The target is a DUF1904 family protein from Spiroplasma.

Target sequence: MPIFSFRGVPEEKVREYYNKVDEIGKLINANVKKIVFWFEPYKLIGDSRQENAILVKVDWIGRPLKQELLAKHIQENFSNYSDNIYVQFNEVNNFLYLNGVCVG

Starting antibody Fv, numbered sequentially along each chain: VH: QVQLQQSGPRLVRPSQTLSLTCAISGDSVTSSVRGWNWIRQSPSRGLEWLGYTFYVSRWHNDYAVSVKSRITVNPDTSRNQFTLQLNSVTPEDTALYYCARIYTSDRLDYWGQGTLVTVSS VL: QSALTQPASVSGSPGQSITISCTGTSSEPEYEMPASWYQQHPDKAPKVLLYYTDLRASGVSSRFSGSKSGNTASLTISGLQAEDQADYHCSSWTRDNSLVFGGGTKLTVL

The predicted pose of the binder on its target:
């Protein structure tokens, strides 16, 4: 299940990006019903060069051949809001539980 | 209604290029949630996906490993169609060829009528 | 050559239920997409029946259902009818971005 976490971008822009979830699924060959977005209203603490940075974290089983394509798709979508768009991929196993049942 | 219309049957000699066209009506080749596939069927190999093209911000292709060195799938946005070119064919490329639309990544929901291509001397 | 193994044939009588299996050659999670199922009558293009393992395509009878356990997906046809006599193909994506089909199963309704 691809889980996207968005920091440094307004919630309404995250919702607008979710409207593209079908094309994201096409791009990465993922089940669109298992694509989840979290909006994280966090503030960056650190170097002033990074004050308006966007961080998108993707937790997924992984598709190495699609990883760069997704990173570029995310960057292109948010390029009007920041010059510093980070996309981090974290490869996870498929032991996701819903109400005590493994759902992958 | 979405329809895929293939250009007619081909007899092709070994070493030549197999070329097929699939015209799309009721949809756009540039639609970002669709993929435009070529699939072939033979008694010995069953259904075999060859590759596709799709548009998400730019054009992308994926091809089956077995034909990757010989295949090209190209869109034609002005005619709302897409093509197959398979180079250096052998008799093993004899098959019934289909074009098909995939919606997102989960269903081949519209297929062309099929084109029987024979590769022989 | 197919990474998805199906029985070559199955048969059943009208009104019975049958199940067609589709098994991957690997227990690894590289088959992230669930199975899709296609029905093919003689001299016709395949028609999608199920996607996401158990979702029916538009206009497909509720007699067709699907499930998955481990690396095996199953198509179940209940209340067999003569019109169900056809070839059935499963498919899934690999991690290397290939769409693969099973070898196909010929269903005979006796």
């Amino acid at each position: 299940m691809p889980i996207f976490s968005f920091r440094g971008v307004p919630e309404e822009k995250v919702r607008e990006y979710y409207n593209k979830v079908d094309e994201i699924g096409k791009l990465i060959n993922a089940n669109v019903k298992k694509i989840v977005f979290w909006f994280e209203p966090y503030k960056l603490i650190g170097d002033s060069r990074q004050e308006n940075a966007i961080l998108v974290k993707v937790d997924w089983i992984g598709r190495p051949l699609k990883q760069e394509l997704l990173a570029k798709h995310i960057q292109e979508n948010f390029s009007n809001y920041s010059d510093n768009i980070y996309v981090q991929f974290n490869e996870v196993n498929n032991f996701l539980y819903l109400n005590g049942v493994c759902v992958g | 209604q979405v329809q895929l219309q293939q250009s007619g049957p081909r007899l092709v000699r070994p070493s030549q290029t197999l070329s097929l066209t699939c015209a799309i009506s009721g949809d756009s080749v540039t639609s970002s949630v669709r993929g435009w596939n070529w699939i072939r069927q033979s008694p010995s190999r069953g259904l075999e996906w060859l590759g596709y093209t799709f548009y998400v911000s730019r054009w992308h292709n994926d091809y089956a490993v077995s034909v990757k060195s010989r295949i090209t799938v190209n869109p034609d946005t002005s005619r709302n169609q897409f093509t197959l070119q398979l180079n250096s064919v052998t008799p093993e490329d004899t098959a019934l060829y289909y074009c098909a639309r995939i919606y997102t990544s989960d269903r081949l929901d519209y297929w062309g009528q099929g084109t029987l291509v024979t590769v022989s001397s | 050559q197919s990474a998805l193994t199906q029985p070559a044939s199955v048969s059943g009588s009208p009104g019975q239920s049958i199940t067609i299996s589709c098994t991957g050659t690997s227990s690894e999670p590289e088959y992230e997409m669930p199975a899709s199922w296609y029905q093919q009558h003689p001299d016709k293009a395949p028609k999608v029946l199920l996607y996401y393992t158990d979702l029916r395509a538009s206009g497909v009878s509720s007699r067709f259902s699907g499930s998955k356990s481990g690396n095996t997906a199953s198509l179940t046809i209940s209340g067999l009818q003569a019109e169900d006599q056809a070839d059935y193909h499963c498919s899934s994506w690999t991690r290397d971005n290939s769409l693969v089909f099973g070898g196909g199963t010929k269903l005979t309704v006796l």

Every structure and binding outcome here comes from computation, not from experiment.

## Mutant 1: heavy-chain Y52W

The binder bearing heavy-chain Y52W is predicted to underperform the starting design, our baseline until a mutant beats it. The replacement puts a larger aromatic side chain into CDR-H2. Neither design settles into a reliable pose, so contacts cannot explain the drop.

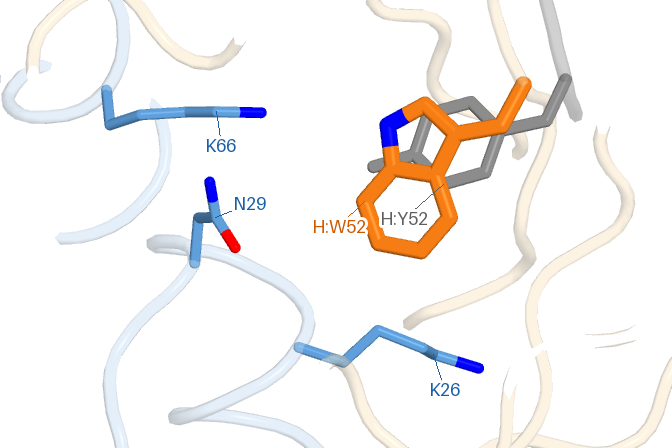
Heavy-chain Y52W, with the old side chain in gray, the new one in orange, and target residues K26, N29 and K66 in blue. Each close-up shows one of several predicted models, with close polar atoms joined by dashes; the discussion ignores those that don't recur across predictions.

## Mutant 2: heavy-chain V56K

Once heavy-chain V56K is introduced, the modelled interaction with the target weakens. A small hydrophobic side chain in CDR-H2 becomes long and positively charged. The binder's placement is uncertain before and after, so no particular contact can be blamed. The baseline stands.

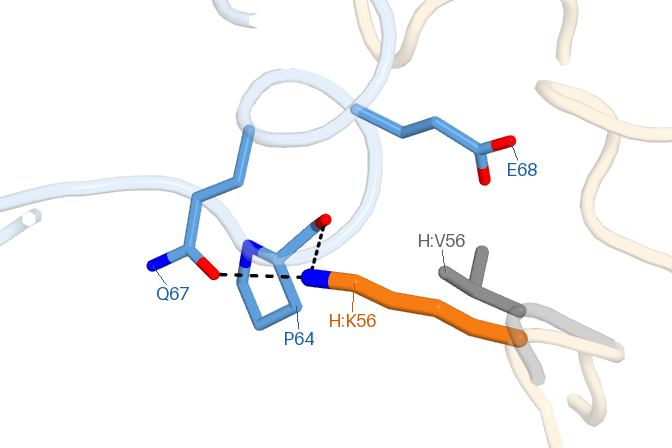
Heavy-chain V56K with target P64, Q67 and E68, the old binder laid onto the new pose.

## Mutant 3: heavy-chain V56S

Predicted binding after heavy-chain V56S is reduced. Serine is small and polar, and again there is no dependable pose to inspect. Since lysine also does worse than valine, this position may prefer a hydrophobic side chain.

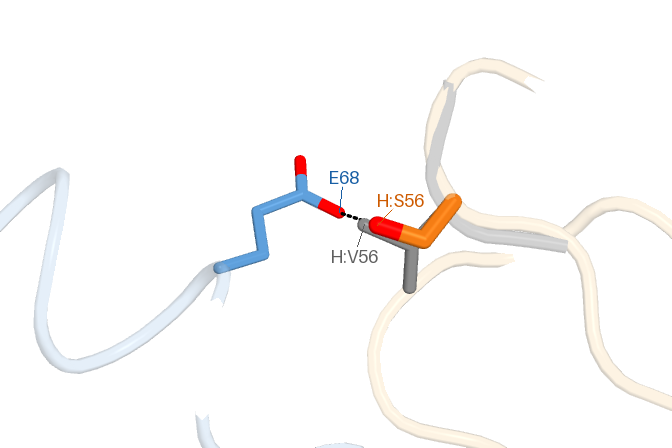
Heavy-chain V56S with target E68, the old binder superimposed on the new pose.

## Mutant 4: heavy-chain S105L

Here the replacement is heavy-chain S105L, and it diminishes computed binding. Leucine adds hydrophobic bulk to CDR-H3 and removes a hydroxyl group. Without a trustworthy pose we cannot tell which matters, and the starting design remains the baseline.

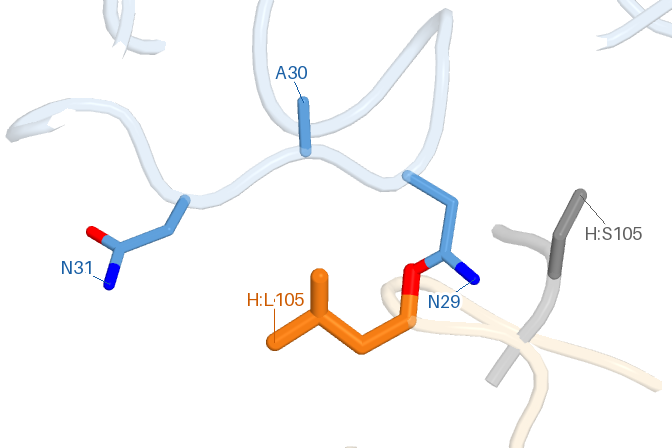
Heavy-chain S105L with target N29, A30 and N31, the old binder laid onto the new pose.

## Mutant 5: heavy-chain V56I

The binder bearing heavy-chain V56I is predicted to outperform the baseline. It now has a well-defined pose, with the isoleucine resting against E23, K26 and L27 on a target helix.

Isoleucine keeps valine's branched, hydrophobic character and adds one carbon. That extra reach may help it meet the target's leucine and the nonpolar stems of the glutamate and lysine, a job for which serine and lysine are less suited. This mutant becomes the baseline.

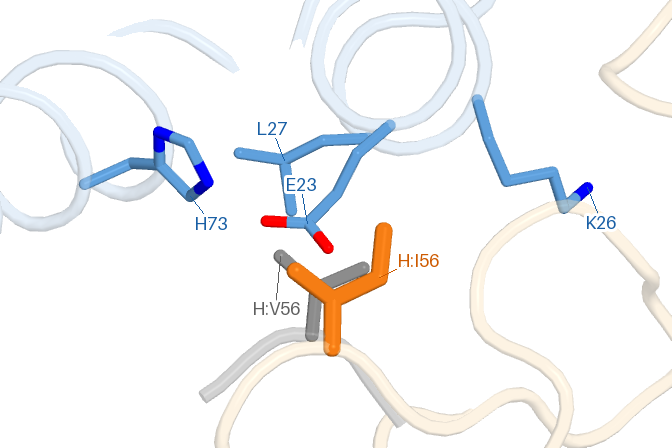
Heavy-chain V56I with target E23, K26, L27 and H73.

## Mutant 6: heavy-chain V33N and I56Y

Once heavy-chain V33N and I56Y are introduced, the predicted interaction weakens sharply. In the baseline, V33 of CDR-H1 leans on target D22, while heavy-chain I56 covers target E23, K26 and L27. The mutant can no longer be placed with confidence.

Asparagine makes one position polar and tyrosine makes the other much bulkier. Either could disturb the fit along the helix, and their effects cannot be separated. Neither is kept.

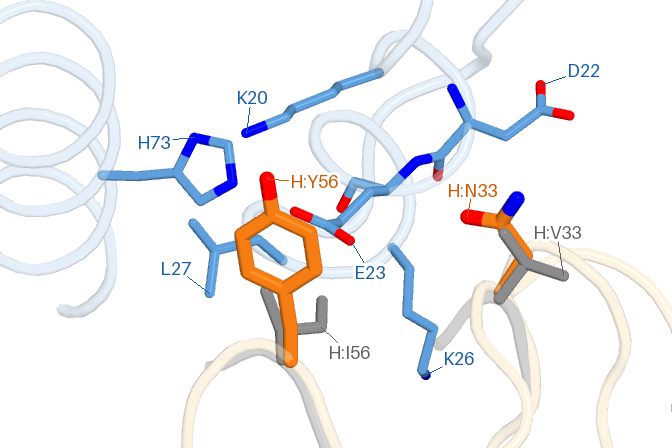
Heavy-chain I56Y and V33N with target K20, D22, E23, K26, L27 and H73, the mutant laid onto the earlier design's pose.

## Mutant 7: light-chain P34D and N97D

Predicted binding after light-chain P34D and N97D is greatly improved. In CDR-L1, P34 only grazes target N31, whereas D34 sits against it, hydrogen-bonds to it and forms a salt bridge with target K34. In CDR-L3, D97 keeps the asparagine's hydrogen bond to target N29 and its contact with target K66, now with a complementary charge.

Elsewhere, heavy-chain T104 gains contact with target V32, and heavy-chain S105 moves its hydrogen bond from target N29 to the A30 backbone. Light-chain T94 loses a backbone hydrogen bond to target R63. Acidic side chains plausibly suit these nearby lysines, though neither replacement can claim the gain alone. Both join the baseline.

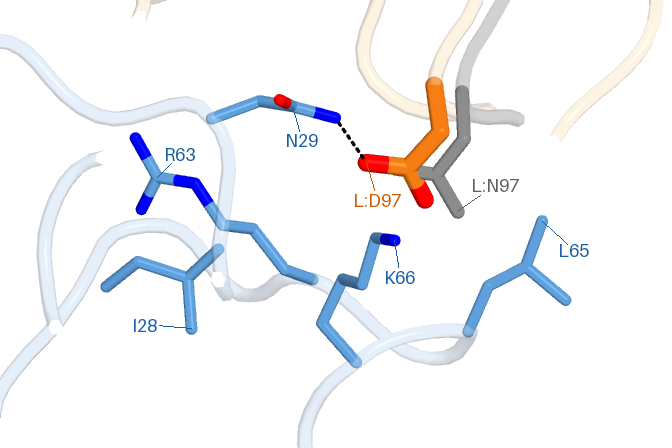
Light-chain N97D with target I28, N29, R63, L65 and K66.

## Mutant 8: heavy-chain Y52N

Here heavy-chain Y52N is examined, and computed binding is greatly enhanced. The tyrosine lies against target K26 and hydrogen-bonds to target N29, while the smaller asparagine merely brushes K26. New hydrogen bonds appear elsewhere, from heavy-chain framework residue D62 to target N29 and from light-chain E32 to the backbone of target M1.

Removing the ring may let the rest of the binder seat itself better, which would also fit the poor showing of tryptophan here. A side chain can make contacts and still be in the way. Y52N is carried forward.

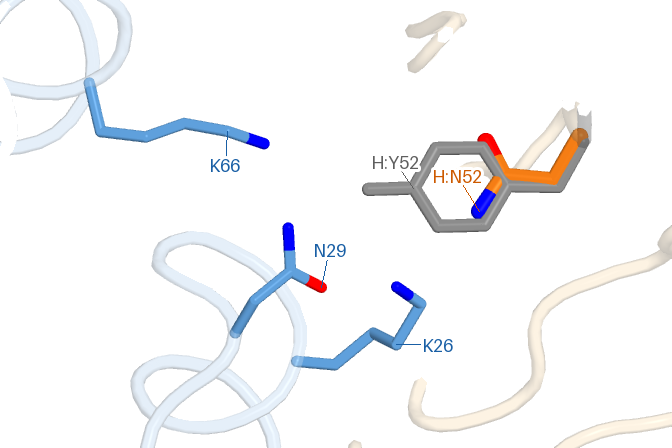
Heavy-chain Y52N with target K26, N29 and K66.

## Mutant 9: light-chain L55I

The binder bearing light-chain L55I is predicted to perform like the baseline. Leucine and isoleucine at this CDR-L2 position both rest against target K33. They are equal in size, and the contact seems indifferent to where the side chain branches. The baseline keeps leucine.

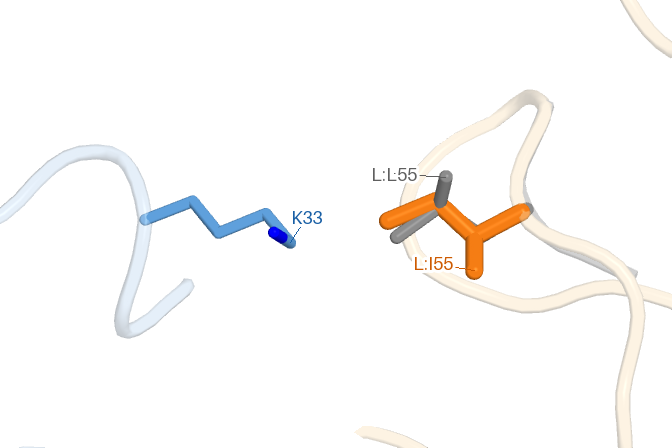
Light-chain L55I with target K33.

## Mutant 10: light-chain E32D

Once light-chain E32D is introduced, the modelled interaction holds at about the same strength. Shortening this CDR-L1 side chain gives up the hydrogen bond to the backbone of target M1 and creates a salt bridge with target K34. One polar contact may simply compensate for the other. Glutamate stays.

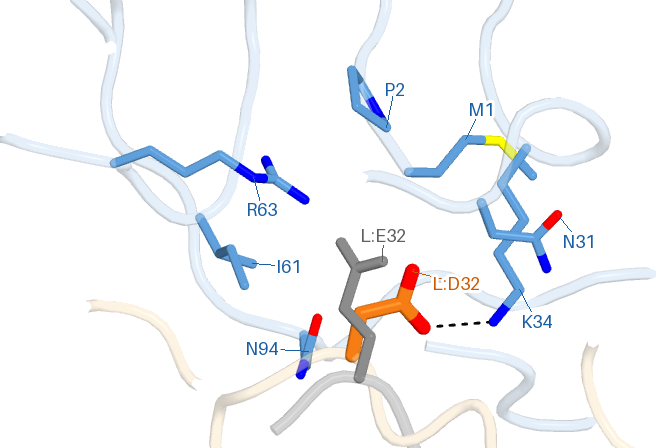
Light-chain E32D with target M1, P2, N31, K34, I61, R63 and N94.

## Mutant 11: heavy-chain T104I

Predicted binding after heavy-chain T104I is essentially unchanged. The CDR-H3 threonine touches target D22 and V32. Isoleucine keeps D22 but trades V32 for target G25 and K26, while light-chain Y52 picks up packing against V32. The contacts appear to be redistributed with no net benefit, and the replacement is not adopted.

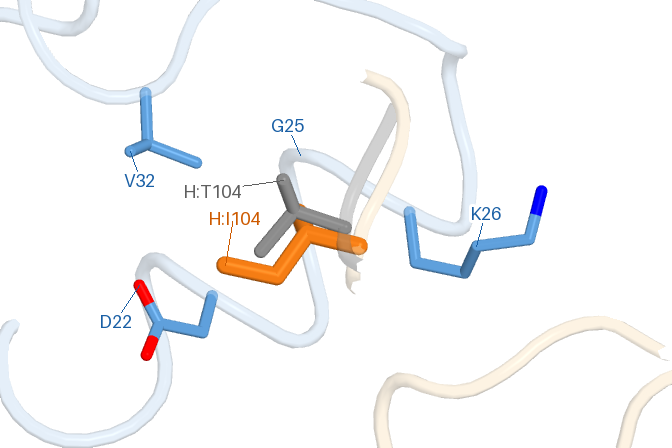
Heavy-chain T104I with target D22, G25, K26 and V32.

## Mutant 12: heavy-chain G35K

Here the replacement is heavy-chain G35K, which diminishes predicted binding. The CDR-H1 glycine scarcely reaches target K26. Lysine presses against that residue and hydrogen-bonds to its backbone and to target N29. The backbones of heavy-chain S31, S32 and R34 also gain hydrogen bonds to target K26.

In exchange, heavy-chain V33 leaves target D22, and heavy-chain S105 and light-chain E32 lose their hydrogen bonds to the target backbone at A30 and M1. Making room for a long side chain, and putting a positive charge beside a target lysine, may cost more than the new bonds repay. Glycine stays.

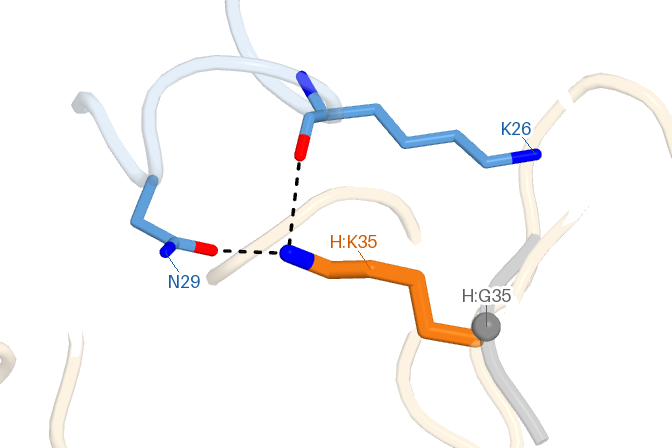
Heavy-chain G35K with target K26 and N29.

## Mutant 13: heavy-chain S105A

The binder bearing heavy-chain S105A is expected to bind about as well as the baseline. Alanine still sits against target N29 but lacks serine's hydrogen bond to the backbone of target A30. The bond from light-chain E32 to target M1 also disappears.

Neither bond seems essential. Given the earlier drop with leucine, small size may matter more here than the hydroxyl. The baseline is unchanged.

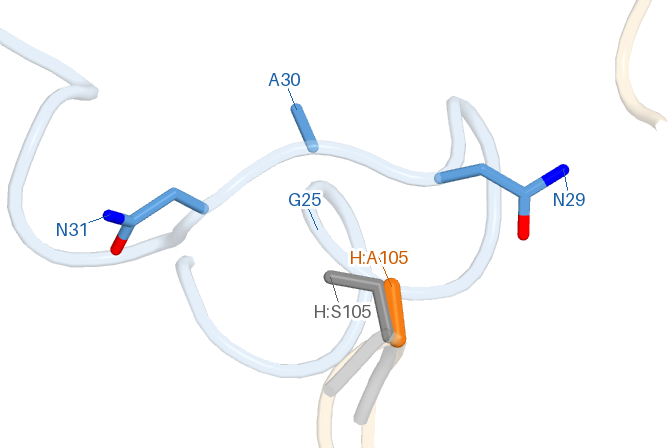
Heavy-chain S105A with target G25, N29, A30 and N31.

## Mutant 14: light-chain D97G

Once light-chain D97G is introduced, the computed interaction weakens. Aspartate hydrogen-bonds to target N29 and lies against K66, whereas glycine makes only glancing contact with target N29 and R63. Light-chain T94 regains its backbone hydrogen bond to target R63, but heavy-chain H60 loses touch with target L69.

The aspartate's contacts probably do useful work, and glycine may also loosen the loop. Aspartate is retained.

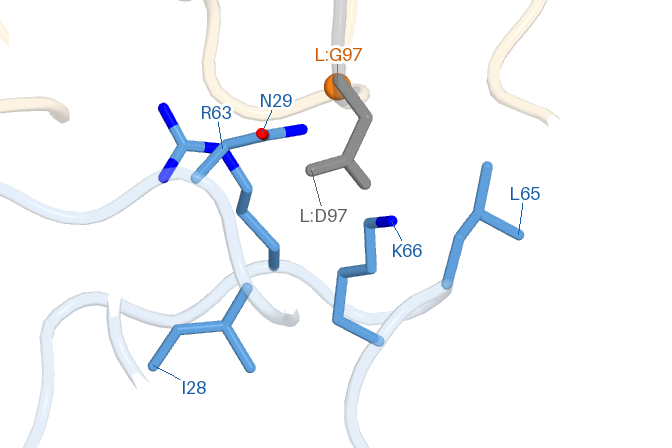
Light-chain D97G with target I28, N29, R63, L65 and K66.

## Mutant 15: heavy-chain S105H and light-chain D97F

Predicted binding after heavy-chain S105H and light-chain D97F is greatly reduced. Both larger side chains touch more of the target. Histidine spans target N29, A30 and N31 and keeps the hydrogen bond to the A30 backbone. Phenylalanine covers target N29, R63, L65 and K66 but cannot make aspartate's hydrogen bond to N29.

Heavy-chain D62 also loses its bond to target N29, as does light-chain E32 to target M1. Heavy-chain T104 trades contact with target V32 for a backbone hydrogen bond to target K26. Crowding N29 while removing its polar partners is a plausible cause, though the blame cannot be divided between the replacements. Both are dropped.

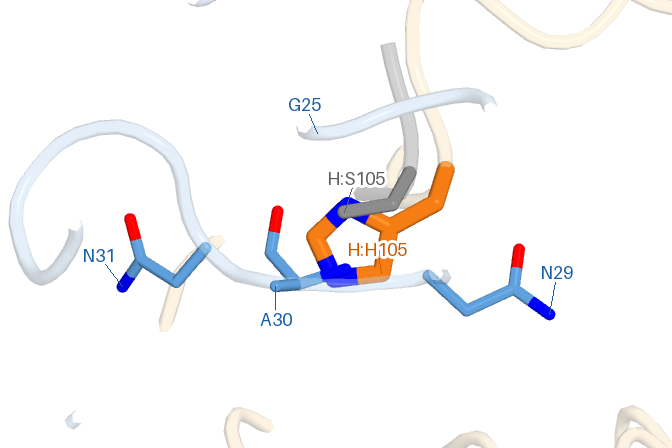
Heavy-chain S105H with target G25, N29, A30 and N31.

## Mutant 16: heavy-chain H60L and light-chain P29A

Here heavy-chain H60L and light-chain P29A are examined together, and modelled binding is largely unaffected. In CDR-H2, histidine contacts target L27 and L69, while leucine reaches only L69. In CDR-L1, proline skims target N94, and alanine has no consistent partner.

Meanwhile, light-chain Y31 settles against target N94, and light-chain D97 gains a salt bridge with target K66. The gains and losses may cancel, and neither replacement is carried forward.

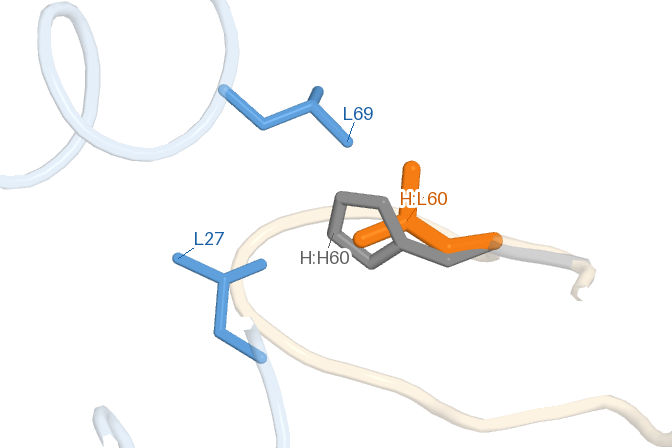
Heavy-chain H60L with target L27 and L69.

## What this target wants from a binder

The best design overall is mutant 8, which carries heavy-chain Y52N and V56I with light-chain P34D and N97D. It has a confidently modelled interface and is predicted to bind far better than the start.

Final design: VH: QVQLQQSGPRLVRPSQTLSLTCAISGDSVTSSVRGWNWIRQSPSRGLEWLGNTFYISRWHNDYAVSVKSRITVNPDTSRNQFTLQLNSVTPEDTALYYCARIYTSDRLDYWGQGTLVTVSS VL: QSALTQPASVSGSPGQSITISCTGTSSEPEYEMDASWYQQHPDKAPKVLLYYTDLRASGVSSRFSGSKSGNTASLTISGLQAEDQADYHCSSWTRDDSLVFGGGTKLTVL

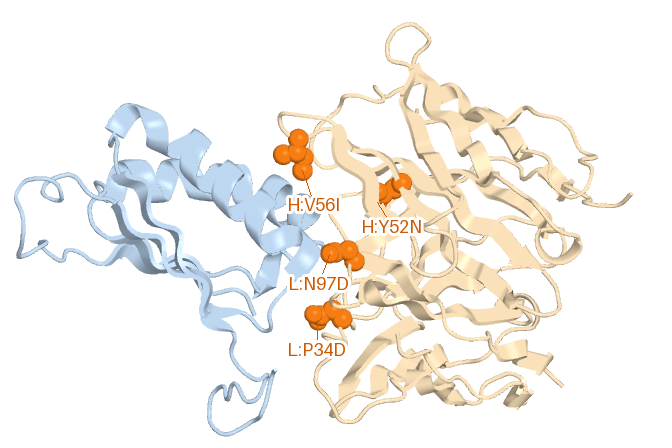
The whole final complex, with the target in pale blue, the binder in pale orange and the side chains that differ from the start as orange spheres.

Along the target helix from D22 to L27, the predictions favor hydrophobic packing, supplied by heavy-chain V33, F54, I56 and I102, with isoleucine the best residue tried at position 56. Around target N29, N31, K34 and K66, they favor acidic hydrogen-bond partners: light-chain D34 and D97, introduced as a pair, and heavy-chain D62. Light-chain Y52, W93 and R95 extend the interface, the last through a salt bridge with target E91, though no mutant tests them.

The predictions also favor compact side chains in the heavy chain near target K26 and N29: asparagine at 52, glycine at 35, and serine or alanine at 105. Modest replacements are tolerated at light-chain 32 and 55 and heavy-chain 104. The models argue against lysine or serine at heavy-chain 56, glycine at light-chain 97, and added bulk around target N29, even when the larger residue touches more of the target.